# Side-chain replacements in a minibinder against a Phenylobacterium DUF4440 protein

The starting design was a helical minibinder of 86 residues, modelled against a DUF4440 domain-containing protein from an unclassified Phenylobacterium. All structures and effects described here came from structure prediction and may not reflect real binding.

Target sequence: MRMIAELALAAALTSAAPSSDTGASAASRLAAAYAEGLKSASLDTLNSAFAPDGSFFSRDENGRLRRQSFSAALPTWVDGPDPTVRFDVQRIENPTDQLASVTGRLRMATRCYQDQLLLMRLASGWRIVAKTTEQIPCTEALPPRD

Starting binder sequence: GPDVEKMTPAELREELRRKLRRLLRKNGADPDDPDIAQTVEQGVAGALQDLLQEARESGKGVTRPLVARFLRIIARMAKSIAKAHQ

Computed backbone of the complex, before any changes:
């Protein structure tokens, strides 16, 4: 009887194969691409990690929410290489096989940030679809001791 | 061209917007498309905020080299936005 095999085959007709990455491994890889893109001032590297229609959220000068698509925001982040860039991952969460998040601290030459990144497994692969950020003193951005 | 060091923030905003819209057309994107128009305003606002923050932190105010650098950022932004909406 071939009915069971045909049902299993029909269930396997979904989209192109997703990345073999778990959400946790994708989170590590995308965080590294984020840091490397800033370090080398590579818009191509950043575009490989961020969804262009995703959102960068920040606060304006009056403390109100500002939203930019990554297509508009990423070009403002790359204005020359910064070899001092480090991104120290504080936490990775992977609540489902489609969703992940990264909490981490970005250190740059003169500015430091507390970041939260939301990741989704899209048809194009795992991507950062949202970022929230707060500028923090660089003394707070020191990595924890091992 | 215009004396950018004497421009008000509102005049700088208009100059950045005008340049971004022109470059979007050059890259084959319609800056009057509602989705693109929203992205343009968000991008111009963000770029202006960054420009003015750097001018304040440097202590030199708005200088010709600073504005020239942000016009290059606007050019990259035009290409990025156009590609995202192709």
């Amino acid at each position: 009887m071939r009915m069971i095999a045909e049902l299993a085959l029909a269930a396997a007709l979904t989209s192109a194969a997703p990345s073999s990455d778990t959400g946790a491994s994708a989170a590590s890889r995308l965080a590294a691409a984020y840091a490397e893109g800033l370090k080398s001032a590579s818009l191509d590297t950043l575009n490989s990690a961020f969804a262009p229609d995703g959102s960068f959220f920040s606060r304006d000068e009056n403390g109100r929410l500002r939203r930019q698509s990554f297509s508009a925001a990423l070009p403002t982040w790359v204005d020359g290489p910064d070899p001092t860039v480090r991104f120290d991952v504080q936490r990775i969460e992977n609540p489902t096989d489609q969703l992940a998040s990264v909490t981490g601290r970005l250190r740059m030459a003169t500015r430091c940030y507390q970041d939260q990144l939301l990741l989704m497994r899209l048809a194009s692969g795992w991507r950062i679809v949202a970022k929230t950020t707060e500028q923090i003193p660089c003394t707070e951005a020191l990595p924890p001791r091992d | 061209g215009p004396d950018v060091e004497k421009m008000t923030p509102a005049e700088l905003r208009e100059e950045l917007r005008r340049k971004l819209r022109r470059l979007l057309r050059k890259n084959g994107a319609d800056p009057d498309d509602p989705d693109i128009a929203q992205t343009v305003e968000q991008g111009v606002a963000g770029a202006l905020q960054d420009l003015l923050q750097e001018a304040r932190e440097s202590g030199k105010g708005v200088t010709r080299p600073l504005v020239a650098r942000f016009l290059r950022i606007i050019a990259r932004m035009a290409k990025s936005i156009a590609k995202a909406h192709q």

The binder presented two helices to the target. On helix 2, Q42 and Q49 hydrogen-bonded to target strand residues R67 and R66, respectively, and E57 paired with target R111. Helix 3 lay along target residues S71 to D79, contributing R69, I73, R76, M77, S80 and I81, while its A84 reached target P52. Each mutant was made from, and compared with, the best design up to that point, called the template.

## The ends of helix 3

S80Q lengthened a binder serine that rested against target S71. The mutant was a much poorer predicted binder and could not be placed reliably on the target. Glutamine may have been too long for a spot where the two chains approached closely.

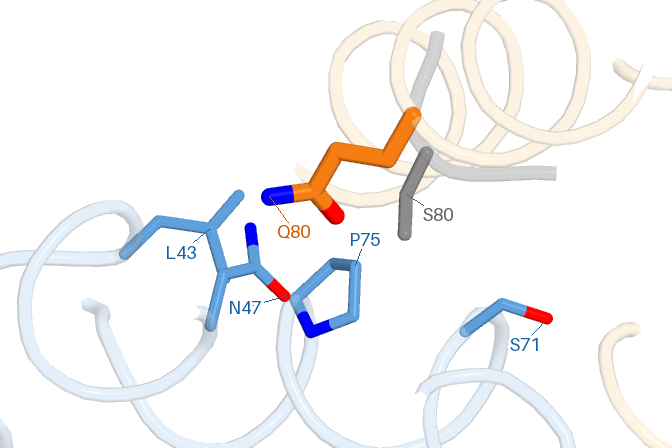
Binder replacement S80Q overlaid on the template complex near target L43, N47, S71 and P75, with the old side chain in gray, the new one in orange and target residues in blue. Only one of the repeated predictions is pictured each time, with dashes for its possible hydrogen bonds; the text goes by what most predictions agree on, which may be fewer bonds.

R69Q replaced the binder arginine that lay against target D79 and formed a salt bridge with it. The result was a predicted loss, with no dependable binding arrangement. Glutamine can donate hydrogen bonds, but it presumably could not substitute for a positive charge opposite the aspartate.

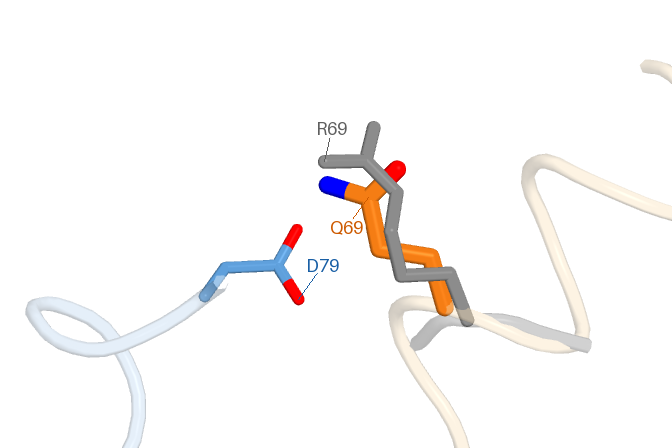
R69Q overlaid on the template complex beside target D79.

R69T put a short, branched side chain in place of the same partner of target D79. It ranked far worse, and its docking was uncertain. Threonine lacks both the reach and the charge of arginine, and also suits a helix less well.

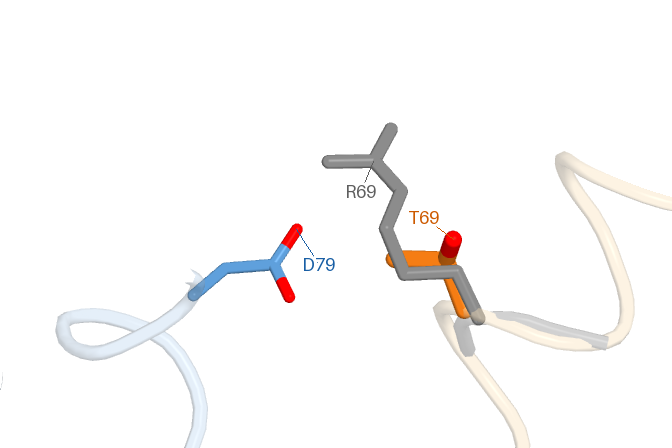
R69T and target D79, shown in the template's binding arrangement.

R69N offered target D79 a short amide instead of the arginine. This was predicted to be deleterious, again leaving the binder's position unresolved. As with glutamine, polarity without charge appeared insufficient.

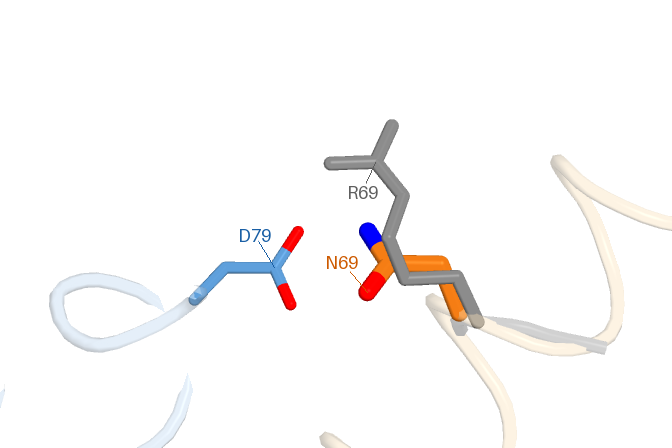
R69N superimposed on the template complex, with target D79.

P65A replaced a proline early in binder helix 3 that had no persistent contact with the target. The modelled interface deteriorated sharply, and no reliable complex emerged. Contacts did not explain this, although the rigid proline may have helped to shape the start of the helix.

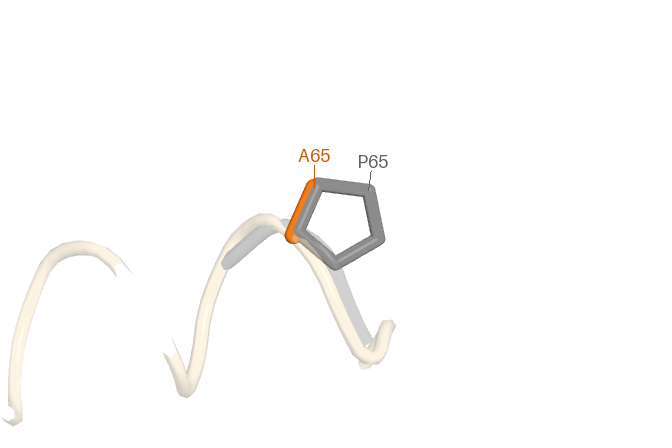
P65A overlaid on the template complex, with no target residue near enough to be drawn.

At the other end of the helix, A84D introduced a negative charge where the binder's alanine touched target P52. A large predicted loss followed, and the docking became uncertain. A carboxylate was probably a poor neighbor for the nonpolar proline ring.

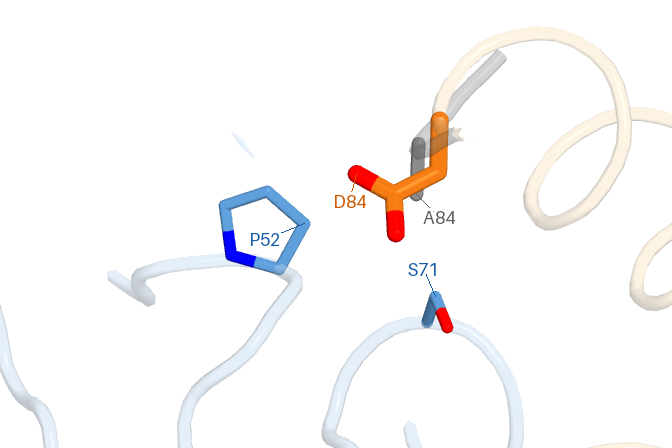
A84D overlaid on the template complex near target P52 and S71.

## Helix 2 beside target R111

E57F exchanged the binder glutamate paired with target R111 for an aromatic residue. The mutant was a better predicted binder and became the template. F57 itself made no lasting target contact, but binder E54 took over the salt bridge to R111. Binder D50 also paired with target R66 and binder S80 met target P75, while binder Q42 lost its contact with target Q68. The benefit therefore seemed indirect, perhaps arising from a small adjustment that let other acidic residues reach the target's arginines.

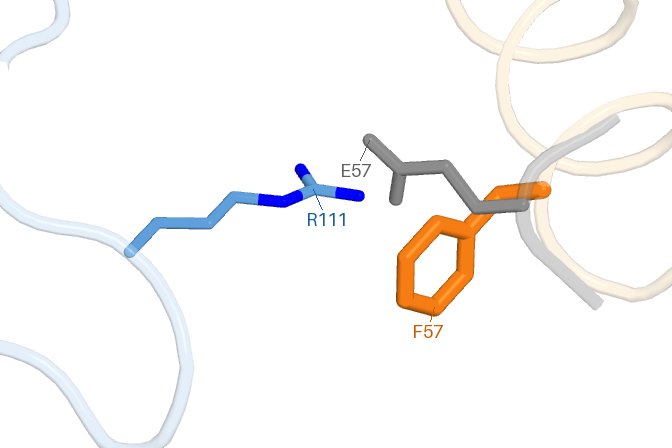
E57F shown with target R111.

## The arginines of helix 3

R76M, made on the E57F template, replaced a binder arginine that hydrogen-bonded to the backbone of target P75 and V78 and also leaned on V78. It ranked far worse. Methionine touched both residues, but the hydrogen bonds disappeared, the binder shifted, and the bridge from binder D50 to target R66 was lost. Backbone carbonyls are often exposed where a helix ends, and this site probably required a donor that methionine could not supply.

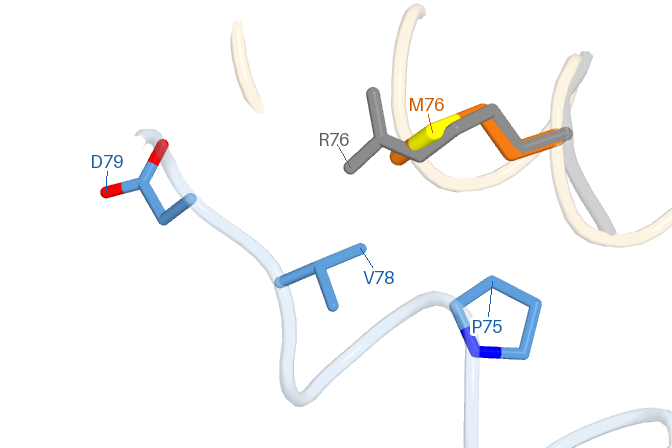
R76M beside target P75, V78 and D79.

R69M substituted a long, nonpolar side chain for the binder arginine paired with target D79. This was predicted to be strongly deleterious, and the binder found no reliable placement. Since methionine preserves much of arginine's length, the missing charge was the simplest explanation shared by the replacements at this position.

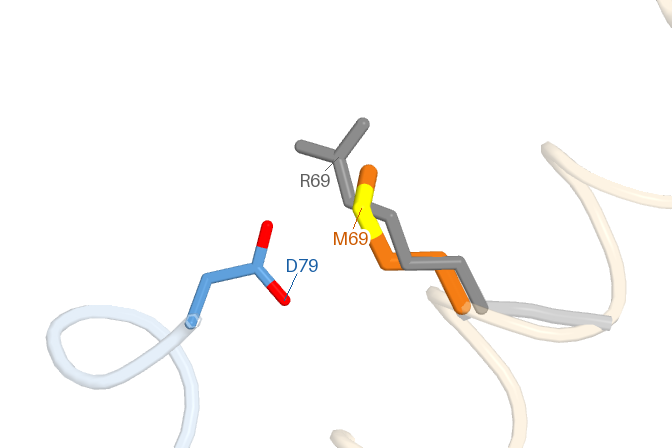
R69M overlaid on the template complex next to target D79.

R76W placed an indole ring where the binder arginine had bonded to the backbone of target P75 and V78. The mutant was a far poorer predicted binder, with no trustworthy docking. Tryptophan has a hydrogen-bond donor, but its bulky, rigid ring was unlikely to reproduce the reach and geometry of the guanidinium group.

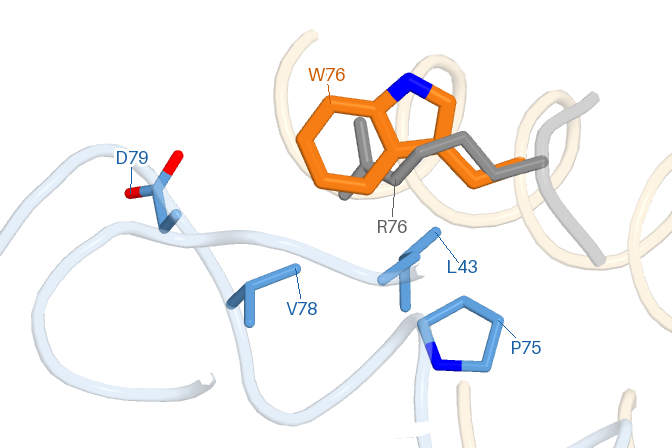
R76W with target L43, P75, V78 and D79.

## The flanks of the interface

T39V changed a threonine on binder helix 2 that only grazed target S69, S71 and A72. It gave a predicted gain and was carried forward, making the template T39V+E57F. The valine settled against target S69. Because the two side chains have nearly the same shape, exchanging a hydroxyl for a methyl group may have improved packing without demanding more room.

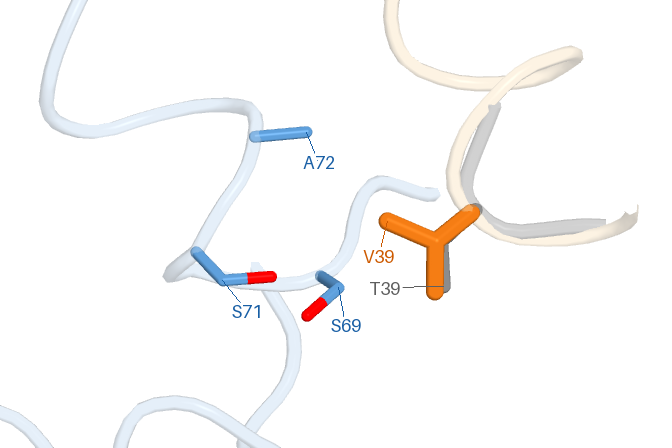
T39V near target S69, S71 and A72.

R56H altered a helix 2 arginine of the binder that had no sustained target contact. The mutant ranked worse. Histidine made no such contact either, leaving the result unexplained by direct interactions. Weaker helix formation or reduced long-range attraction to target E61 were possibilities.

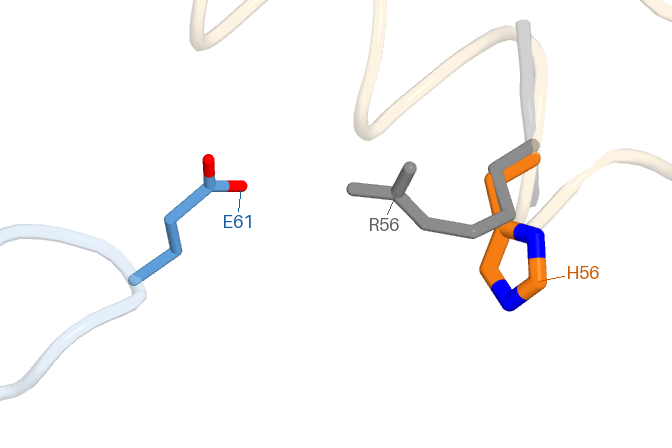
R56H shown with target E61.

A84Q put a longer, neutral side chain in place of the binder alanine next to target P52. The modelled interface deteriorated, even though glutamine touched both P52 and S71 of the target. Taken with A84D, this suggested that the position preferred a small, nonpolar residue.

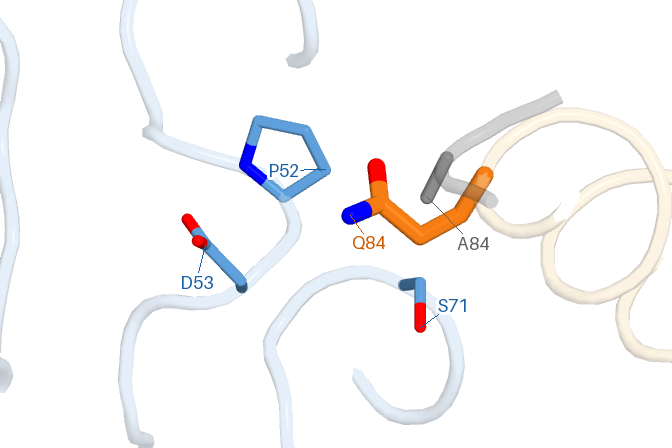
A84Q among target P52, D53 and S71.

## The nonpolar center of helix 3

I73L replaced the binder isoleucine that rested on target T76 with its isomer. The predicted loss was large. Leucine only brushed target Q68, A72 and T76, the binder moved, and its M77 lost contact with target P75. The fit apparently depended on isoleucine's branch near the backbone, which equal hydrophobic bulk did not replace.

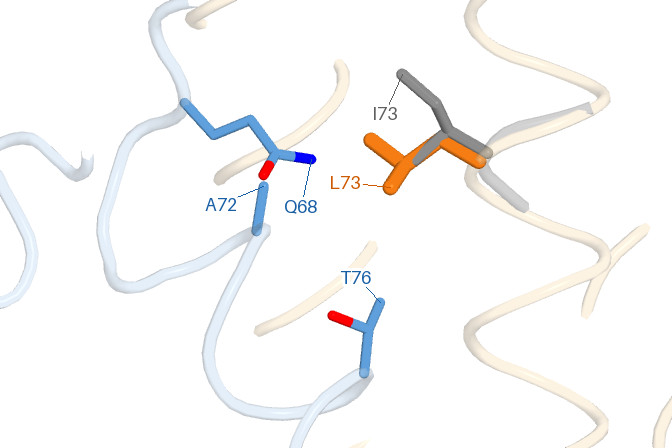
I73L with target Q68, A72 and T76, with the template binder overlaid on the mutant's arrangement.

M77Q introduced an amide where the binder methionine lay across target A72 and P75. The mutant was a poorer predicted binder. Glutamine kept both contacts and added a hydrogen bond to the backbone of A72. That bond probably did not repay the cost of withdrawing a polar group from water onto a largely nonpolar patch.

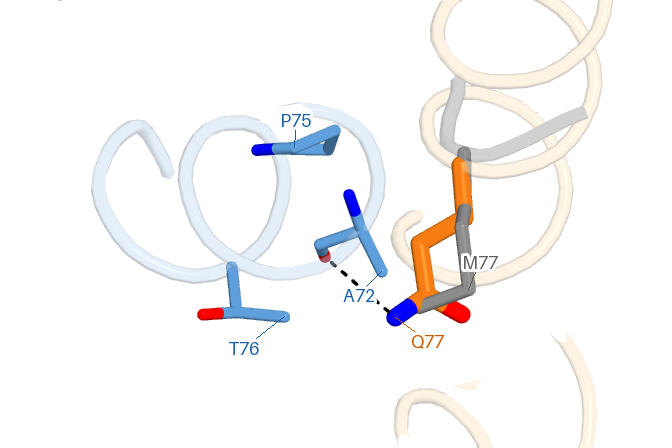
M77Q facing target A72, P75 and T76.

M77I kept that contact with target A72 and P75 nonpolar but used a shorter, branched side chain. It ranked far worse. Isoleucine touched both residues as well as target T76, and binder Q42 gained a hydrogen bond to the backbone of target S69, but binder I81 lost its contact with target A72. The branch may have disturbed neighboring packing, suggesting that methionine's flexible shape mattered along with its hydrophobicity.

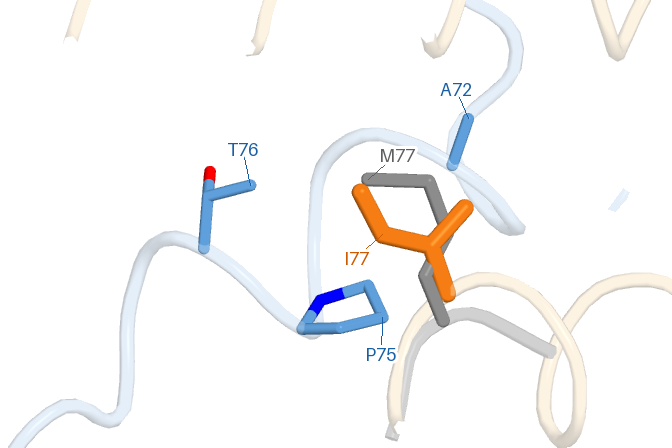
M77I shown against target A72, P75 and T76.

## Helix 2 along the target strands

Q49I replaced a binder glutamine that, in the template, lay against target D60 and R66. The replacement was predicted to be strongly deleterious. Isoleucine retained only the R66 contact. A shorter hydrocarbon side chain was probably ill suited to spanning two charged residues, and it could not hydrogen-bond to either.

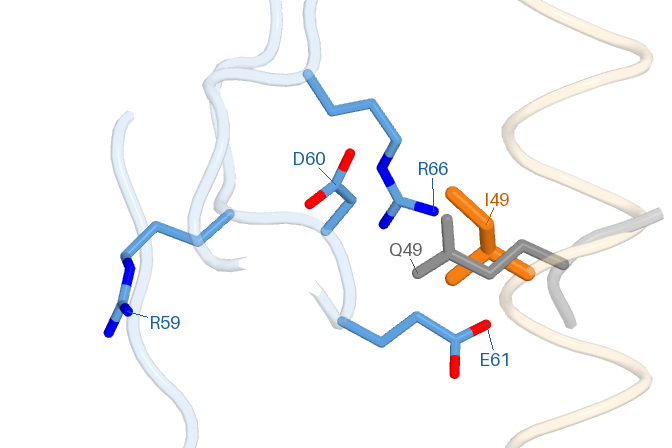
Q49I near target R59, D60, E61 and R66.

Q38E added a negative charge at a binder position that had no regular contact with the target. The modelled interface improved, and this mutant became the template. E38 formed a salt bridge with target R67. Glutamate is nearly the same size as glutamine, so the gain most likely came from the complementary charge.

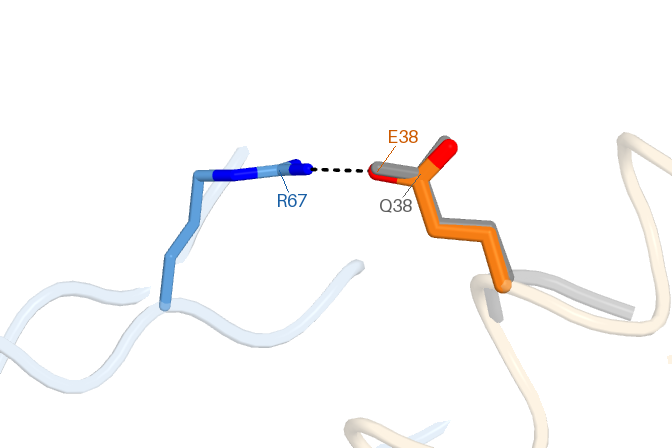
Q38E beside target R67.

Q42K placed a positive charge where the binder glutamine lay against target R67 and Q68. This produced a large predicted loss. Although binder A84 regained contact with target P52, the lysine sat close to target R67. Repulsion between the like charges was the likely cause, in keeping with the favorable effect of an acid one helical turn earlier.

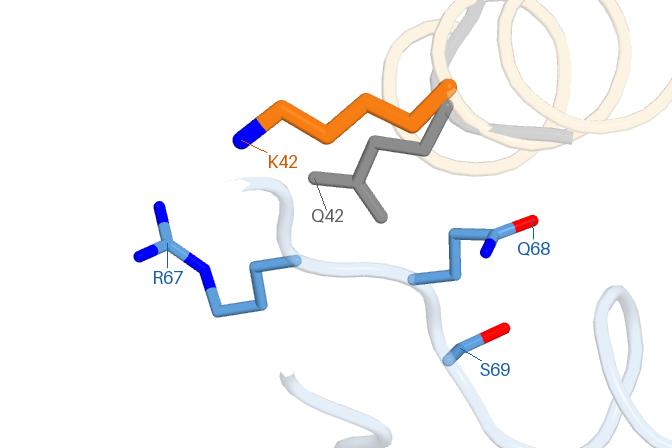
Q42K with target R67, Q68 and S69.

## The resulting interface

The best design was Q38E+T39V+E57F. It ranked far better than the starting design, and its interface was predicted with confidence.

Final binder sequence: GPDVEKMTPAELREELRRKLRRLLRKNGADPDDPDIAEVVEQGVAGALQDLLQEARFSGKGVTRPLVARFLRIIARMAKSIAKAHQ

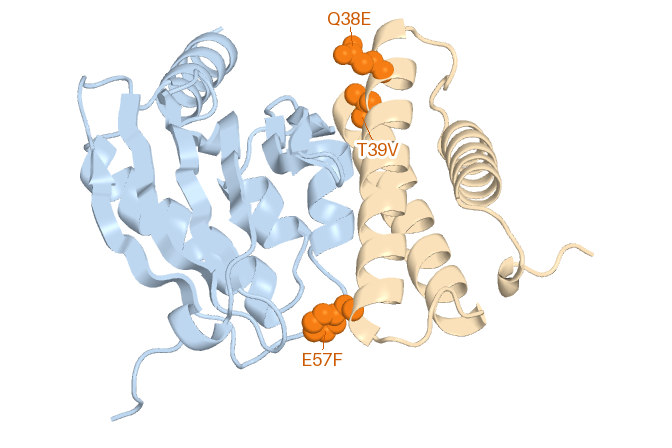
The whole final complex, with the target in pale blue, the binder in pale orange and the side chains that differ from the start as orange spheres.

On helix 2, the predictions favored acidic or neutral polar partners for the target's arginines. Binder E38 paired with target R67 and binder E54 with target R111, while binder glutamines 42 and 49 lay against target R67 and R66, respectively. A compact nonpolar residue suited binder position 39, beside target S69. Phenylalanine was preferred to glutamate at binder position 57, apparently for indirect reasons.

On helix 3, the predictions favored arginine at binder positions 69 and 76, the former to pair with target D79 and the latter to bond to the backbone of target P75 and V78. The binder's nonpolar center called for specific shapes, with I73 on target T76 and M77 across target A72 and P75. Binder I81, which was not varied, extended this patch over target S71 and A72. Small residues were preferred at binder positions 80 and 84, and S80 hydrogen-bonded to the backbone of target S71 in the final model.

The predictions argued against a positive charge beside target R67, a hydrophobic residue at binder position 49, removal of either interface arginine on helix 3, and altered branching or added polarity in the nonpolar center. They also favored keeping binder P65 and R56, although neither steadily touched the target.